The target was a plasmid stabilization protein from Hyphomicrobiales.

Target sequence: MPARVLFSGAARNDLNDIFDWIAAHAGPDRAIAYVRRIERQCLDLQSFPERGTRRDDVRPGLRTIGFERRVTIAFTVRDGAVVVLRILYAGRSLDQAFL

Starting antibody Fv, with heavy (HC) and light (LC) chains each numbered sequentially: VH: EVQLVQSGAEVKKPGSSVKVSCKASGGYFGYSIISWVRQAPGQGLEWMGGYIVYYGTANYAQKFQGRVTITADESTSTAYMELSSLRSEDTAVYYCARRRSFGVDESEYRYYLFQYWGQGTLVTVSS VL: DIQMTQSPSSLSASVGDRVTITCRASQSIIIFLNWYQQKPGKAPKLLIYDASYLQSGVPSRFSGSGSGTDFTLTISSLQPEDFATYYCQQDSDSTATFGQGTKLEIK

Here is the predicted structure of the unmutated complex.
């Protein structure tokens, strides 16, 4: 099986929250377009999974990348897969997201 | 707010088919994965399959491959599960469950978190 | 297929007790384990996702831990409303597999 980018339930819920917020303010077509751009950025991590900022201070093995200055993508590499753990929209705390 | 309302109980004879409906309200139905999970009397939960509404594709548990068909009608926000060649061991409560999905690539994104559940539909298979 | 094994199959406990239920996967599922509560005659209710995250509205006495193959659901101080059957479920591949369930009886 080729290594893949996997999304945690929390990351999928984060995307749902981002969709709902944008849909309420700008309509569902803009919301889905934005969410899909975030997902493409996440999928690109497969090509270079060691990119981004190490955040071992928050959780061992954690890395982050930014997206369009509004989103923080938090991920780790485990068992041969990139696991996207959280997708945090503007102002959300990385520390709180990981308990 | 998402609600799932299922069709009513059914009594069927062995060898026949049943089709259970699951009407969703709230949310954006086209961005859903609708799953079907059954529970025989006194038994545990058993996933039957799921349907990705956006792509119009289904993934089935191996046990049910060839007997189950899961579909949806986006215009009515309704999912359907049809189980054929019924046997007495198919007597169970059948639940639909929903999760939103916005995946770019359907093969990468079949992720089954059952956040919202229907009320269940009892299907009884007896002579 | 990934098999999920829960233990114990049933247990009895008193209000105020600390209860643990375990779930073991036949192969690594990383963190992709969810916990559900089901009361008689009702649909299941999501409690925990990603091994350790509480679903909205779930009391903080519920917690989850584990990764890889071994996972635990803990109720820190059992309440009368916690009488139910508990299921683990994996979603790490393109299928979903439930454990066989654990029936929790409260004295």
């Amino acid at each position: 099986m080729p290594a893949r980018v996997l999304f945690s339930g929390a990351a999928r819920n984060d995307l749902n929250d981002i969709f709902d917020w944008i849909a309420a303010h700008a309509g569902p077509d803009r919301a889905i377009a934005y969410v899909r751009r975030i997902e493409r950025q996440c999928l690109d991590l497969q090509s270079f999974p060691e990119r981004g900022t190490r955040r071992d201070d928050v959780r061992p093995g954690l890395r982050t990348i930014g997206f369009e200055r509004r989103v923080t993508i938090a991920f780790t590499v485990r068992d041969g897969a990139v696991v996207v753990l959280r997708i945090l929209y503007a102002g959300r705390s990385l520390d709180q997201a990981f308990l | 707010e998402v609600q799932l309302v299922q069709s009513g109980a059914e009594v069927k004879k062995p060898g026949s088919s049943v089709k259970v409906s699951c009407k969703a309200s709230g949310g954006y139905f086209g961005y859903s994965i609708i799953s079907w999970v059954r529970q025989a009397p006194g038994q545990g939960l058993e996933w039957m399959g799921g349907y990705i509404v956006y792509y119009g594709t289904a993934n089935y548990a191996q046990k049910f491959q060839g007997r189950v068909t899961i579909t949806a009608d986006e215009s009515t926000s309704t999912a359907y599960m049809e189980l054929s060649s019924l046997r007495s061991e198919d007597t169970a409560v059948y639940y639909c469950a929903r999760r939103r999905s916005f995946g770019v690539d359907e093969s990468e994104y079949r992720y089954y978190l059952f956040q919202y559940w229907g009320q269940g539909t009892l299907v009884t298979v007896s002579s | 297929d990934i098999q999920m094994t829960q233990s114990p199959s049933s247990l009895s406990a008193s209000v105020g007790d600390r209860v643990t239920i375990t779930c073991r996967a036949s192969q690594s599922i990383i963190i992709f384990l969810n916990w559900y509560q089901q009361k008689p005659g009702k649909a299941p209710k999501l409690l925990i996702y990603d091994a350790s995250y509480l679903q909205s509205g779930v009391p903080s006495r519920f917690s989850g831990s584990g990764s890889g193959t071994d996972f635990t659901l803990t109720i820190s101080s059992l309440q009368p409303e916690d009488f139910a059957t508990y299921y683990c479920q994996q979603d790490s591949d393109s299928t979903a597999t439930f454990g066989q369930g654990t029936k929790l009886e409260i004295k």

All structures and binding effects here were predicted by computation, not measured at the bench.

Mutant 1 carried HC R100N in CDR-H3, where the arginine had packed against target N16 and formed a salt bridge with D20. The swap likely made a far poorer binder than the template, the starting Fv. No reliable pose emerged, perhaps because short, neutral asparagine could not replace the charge pair.

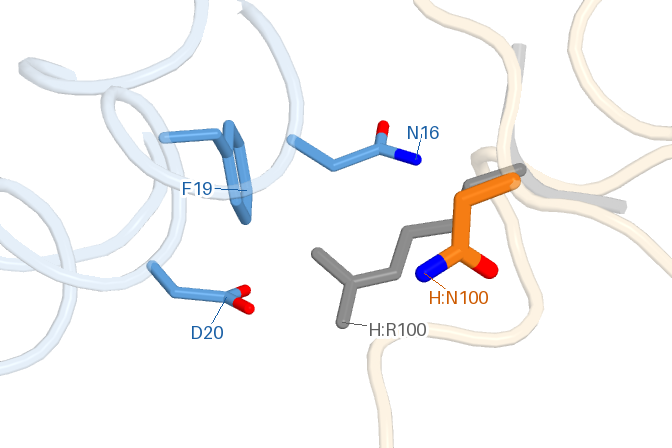
HC R100N near target N16, F19 and D20, with the old side chain gray, the new one orange and target residues blue. Each close-up shows one of several predicted models, with close polar atoms joined by dashes; some don't hold up in repeat predictions, and the text doesn't count them.

Mutant 2 combined HC Y111P with LC D91N in CDR-L3. The tyrosine had rested on target R12, while the aspartate had no stable contact. After these swaps, predicted affinity was much lower. Neither new residue engaged the target, and LC D50 stopped packing on target G9. Proline's rigidity or the lost charge may have disturbed the loops.

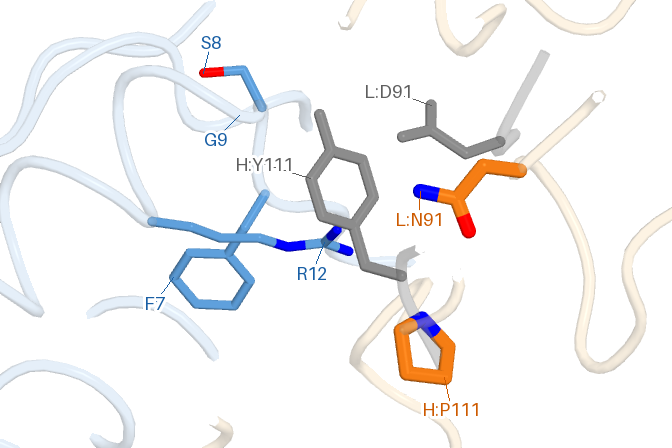
HC Y111P and LC D91N with target F7, S8, G9 and R12.

Mutant 3 paired HC Y31H in CDR-H1 with HC Y109S. Only the first tyrosine had held the target, at F19 and I32. With both swaps made, the modelled interaction was undermined. HC H31 reached only I32, and HC S109 made no lasting contact. The smaller, more polar ring may have covered this hydrophobic patch less well.

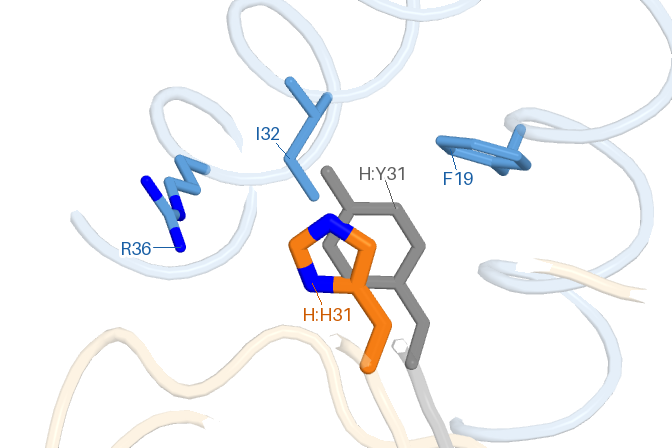
HC Y31H with target F19, I32 and R36.

Mutant 4 carried HC Y54E in CDR-H2 and LC S52W in CDR-L2. The tyrosine had packed and hydrogen-bonded with target R36; the serine had no steady partner. The predicted interaction was essentially unaffected, and the template stayed. HC E54 formed a salt bridge with R36, LC W52 grazed target R59, and HC V104 left R36. The charge pair plausibly offset the lost packing.

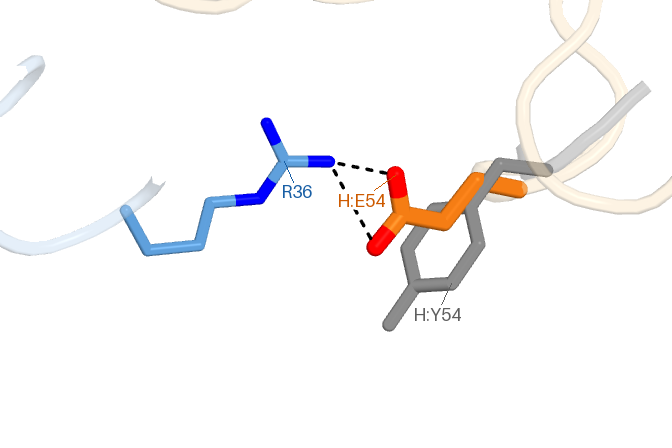
HC Y54E with target R36.

Mutant 5 joined HC F102H to LC D50S. The phenylalanine had lain against target N16, F19, I32 and V35. The aspartate had packed on target S8 and G9 and hydrogen-bonded to the backbone of G9 and A10. This was likely a much poorer binder than the template. The complex could not be modelled with confidence; weaker hydrophobic packing, lost backbone bonds or both could explain it.

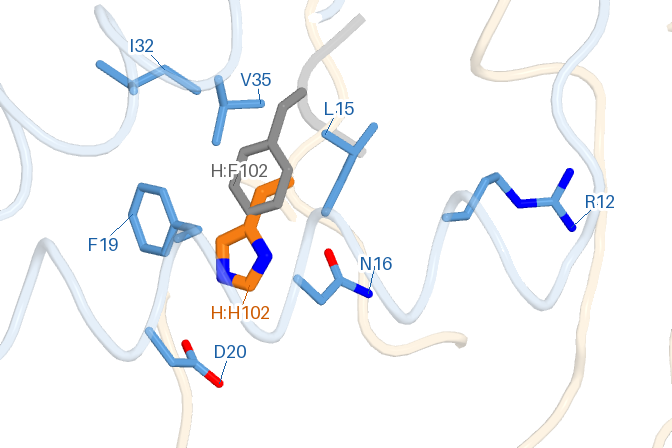
HC F102H with target residues including N16, F19, I32 and V35.

Mutant 6 carried HC S101G and HC Y111G, both in CDR-H3. The serine had no persistent contact, and the tyrosine had leaned on target R12. After the swaps, computed affinity was higher, and this became the template. HC G101 brushed target N16, while HC G111 held nothing. HC Y31 traded target I32 for packing and a hydrogen bond with N16, HC Y54 picked up I32, and HC F102 left N16 and F19. Added flexibility may have let the loop resettle, though neither glycine could be credited alone.

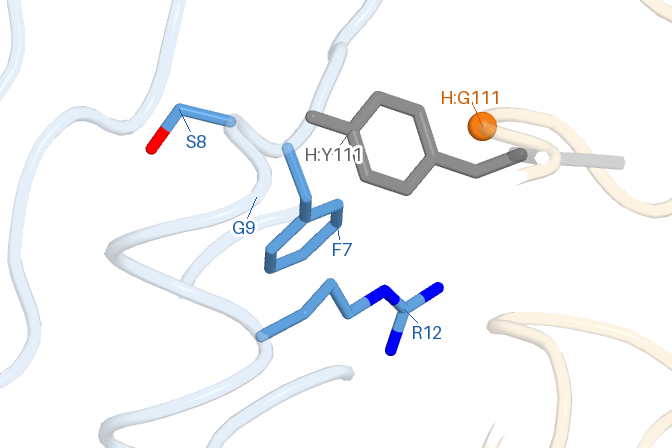
HC Y111G with target F7, S8, G9 and R12.

Mutant 7 combined HC Y109M with LC F32Y in CDR-L1. The tyrosine had only skimmed target R12, whereas the phenylalanine had packed on L6, F7, S8 and V83. Once these were swapped, the predicted interaction was severely undermined. No dependable pose was found. An added hydroxyl may have fitted that largely nonpolar site badly, though the methionine could also have mattered.

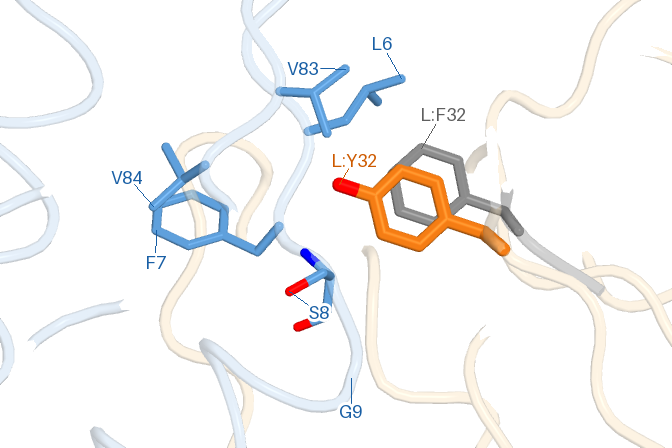
LC F32Y, laid onto the template's pose, with target residues including L6, F7, S8 and V83.

Mutant 8 carried HC Y31F and LC I30P. The tyrosine had packed on target N16 and F19, hydrogen-bonding to N16; the isoleucine had covered R78, D79 and V83. The modelled interaction suffered greatly. HC F31 kept the packing without the bond, and LC P30 made only glancing contacts. Both losses probably contributed, despite a new bond from HC R110 to the target V5 backbone.

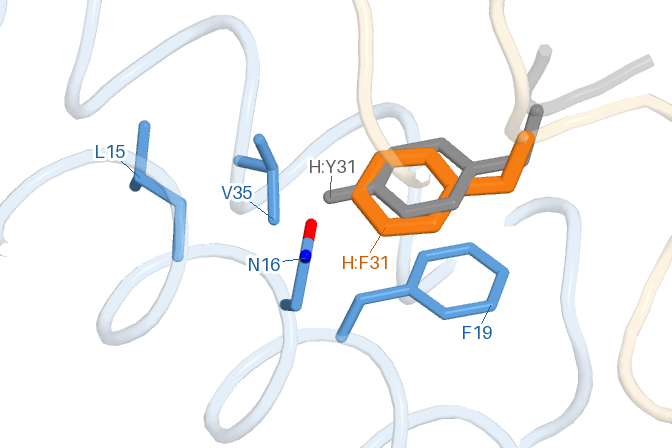
HC Y31F with target L15, N16, F19 and V35.

Mutant 9 paired HC V104K with LC F32S. The valine had sat against target F7, E39 and L43, and the phenylalanine against L6, F7, S8 and V83. The pair likely gave a far weaker binder than the template. HC K104 kept only L43, forming no salt bridge with E39, and LC S32 scarcely reached L6. Both sites appeared to prefer nonpolar side chains.

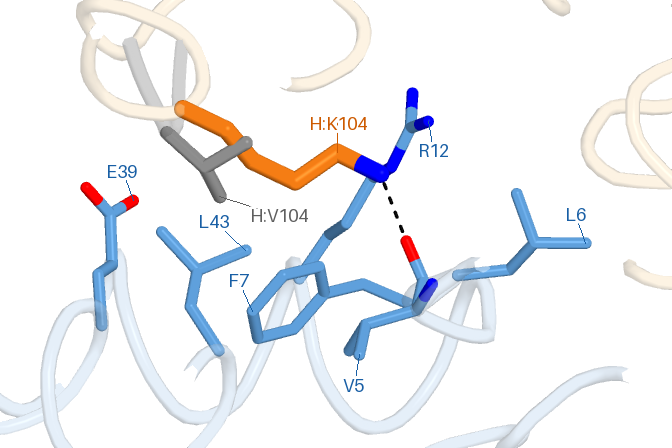
HC V104K with target residues including F7, E39 and L43.

Mutant 10 carried HC R100Q alone, replacing the arginine that met target N16 and D20. After this swap, expected affinity was lower. Glutamine only brushed N16 and lost the salt bridge. HC F102 also let go of target V35, and LC S92 lost its backbone bond to target R4. As with asparagine, a neutral amide seemed no substitute for positive charge.

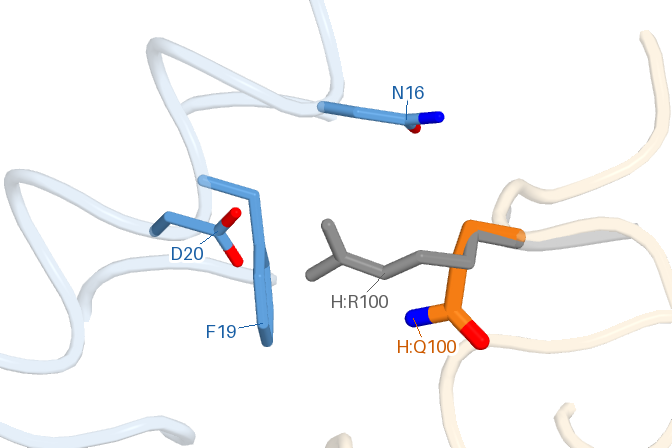
HC R100Q with target N16, F19 and D20.

Mutant 11 combined HC Y54G and HC F102G. Both rings had packed on target I32 and R36, with the tyrosine also bonding to R36 and the phenylalanine touching V35. With both removed, the computed interaction was sharply weakened. HC G54 lost contact, and HC G102 grazed target N16 and F19. HC Y31 shifted from those residues to I32, and HC Y55 bonded to R36, apparently too little to replace the aromatic cover.

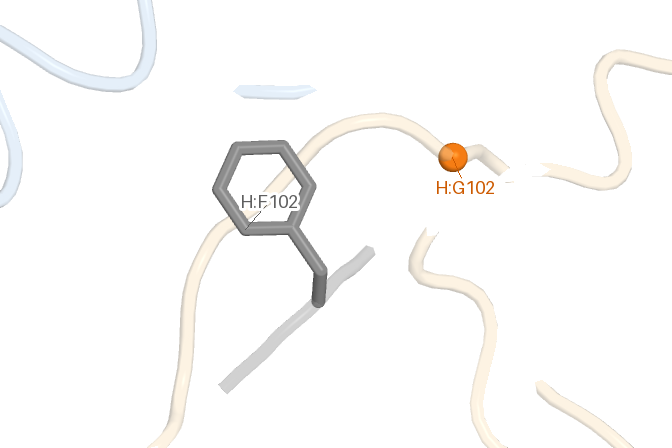
HC F102G, with the old binder laid onto the new pose and no target residue close enough to draw.

Mutant 12 carried HC G101Y and LC D50E. The glycine had lightly touched target N16, and the aspartate had packed on S8 and G9 while bonding to the G9 and A10 backbone. The predicted interaction suffered heavily. No trustworthy pose resulted. Tyrosine may have crowded the loop, or the longer acid may have overshot the backbone.

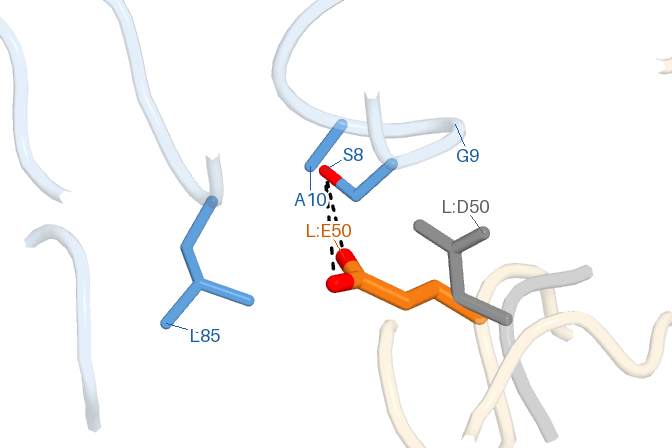
LC D50E with target S8, G9, A10 and L85.

Mutant 13 joined HC Y31I to HC Y54W. The first tyrosine had packed on target N16 and F19 and the second on I32 and R36, with hydrogen bonds to N16 and R36 respectively. This was likely a poorer binder than the template. HC I31 kept only F19, HC W54 kept its packing, and both bonds vanished, a plausible cause. HC F102 also moved from target I32 and R36 to L15 and F19.

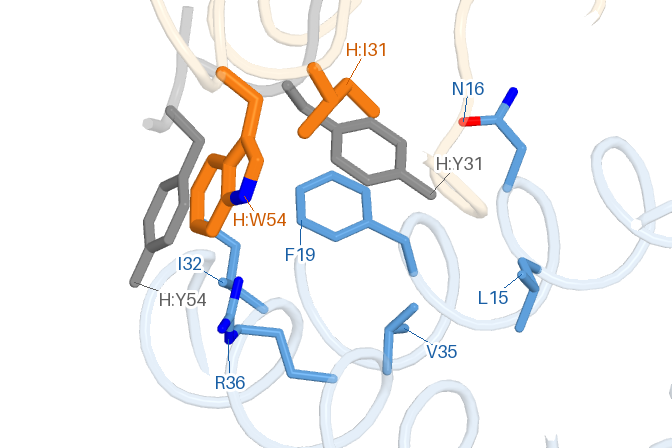
HC Y31I and HC Y54W with target residues including N16, F19, I32 and R36.

Mutant 14 carried HC F102Y, where phenylalanine had packed on target I32, V35 and R36. After the swap, predicted affinity was lower. Yet tyrosine packed more widely and hydrogen-bonded to target E39 and, through backbone, N16. HC Y31 lost N16 while gaining target P28, D29 and I32, and HC Y54 lost I32. The contacts did not clearly explain the drop; burying a hydroxyl may have been costly.

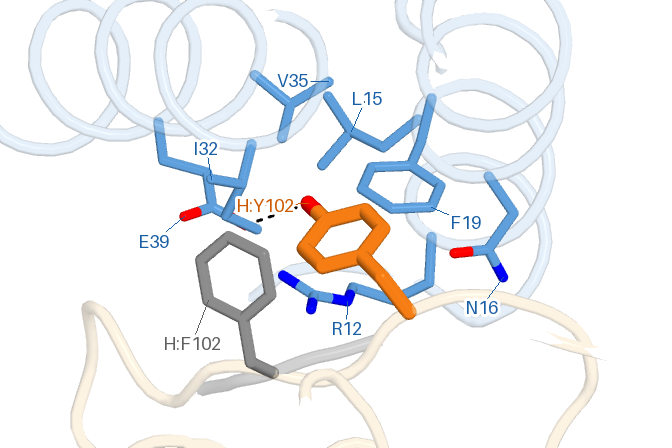
HC F102Y, with the old binder laid onto the new pose, among target residues including N16, I32, V35 and E39.

Mutant 15 carried HC R110N in CDR-H3. The arginine had packed on target L6, close to the like charge of target R4. Once this swap was made, the modelled interaction was strengthened, and it was kept. Asparagine retained L6 and hydrogen-bonded to the target F7 backbone, with another backbone-mediated bond to R12. It probably relieved repulsion while adding polar anchors.

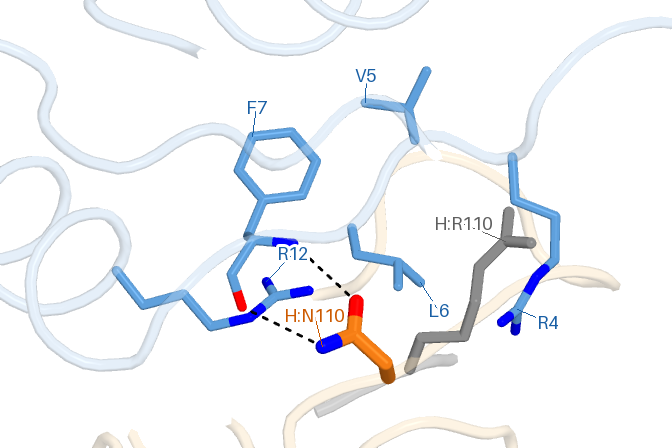
HC R110N with target R4, V5, L6, F7 and R12.

The best design carried HC S101G, Y111G and R110N. It had a confidently modelled interface and was predicted to bind far better than the starting Fv.

Final sequence: VH: EVQLVQSGAEVKKPGSSVKVSCKASGGYFGYSIISWVRQAPGQGLEWMGGYIVYYGTANYAQKFQGRVTITADESTSTAYMELSSLRSEDTAVYYCARRRGFGVDESEYNGYLFQYWGQGTLVTVSS VL: DIQMTQSPSSLSASVGDRVTITCRASQSIIIFLNWYQQKPGKAPKLLIYDASYLQSGVPSRFSGSGSGTDFTLTISSLQPEDFATYYCQQDSDSTATFGQGTKLEIK

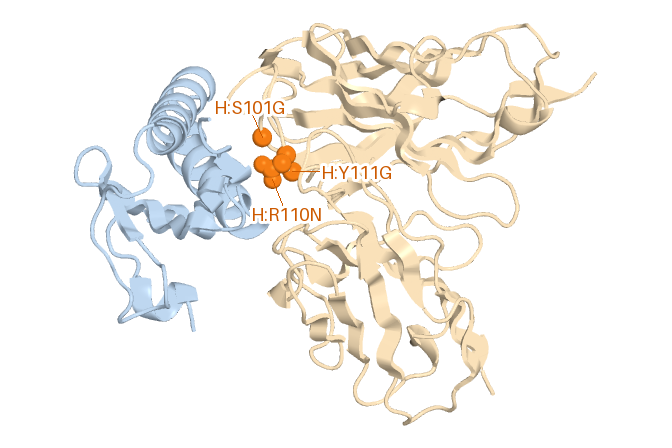
The final complex, with the target pale blue, the binder pale orange and the changed side chains as orange spheres.

Along the target's helices, the predictions favored arginine at HC 100 opposite D20, tyrosine at HC 31 against N16 and F19, phenylalanine at HC 102 over I32 and V35, and valine at HC 104 near L43. Target R36 accepted tyrosine or, apparently, glutamate at HC 54. Around target L6 to A10 and V83, they favored nonpolar LC I30 and F32, the short acid LC D50, and neutral, hydrogen-bonding HC N110, with glycines at HC 101 and 111.

The predictions argued against neutralizing HC 100, adding a hydroxyl at HC 102 or placing positive charge near target R4. Prolines in these loops and polar swaps at nonpolar contacts also fared poorly, although those lessons, like most of the preferences, rested on paired swaps and were less certain.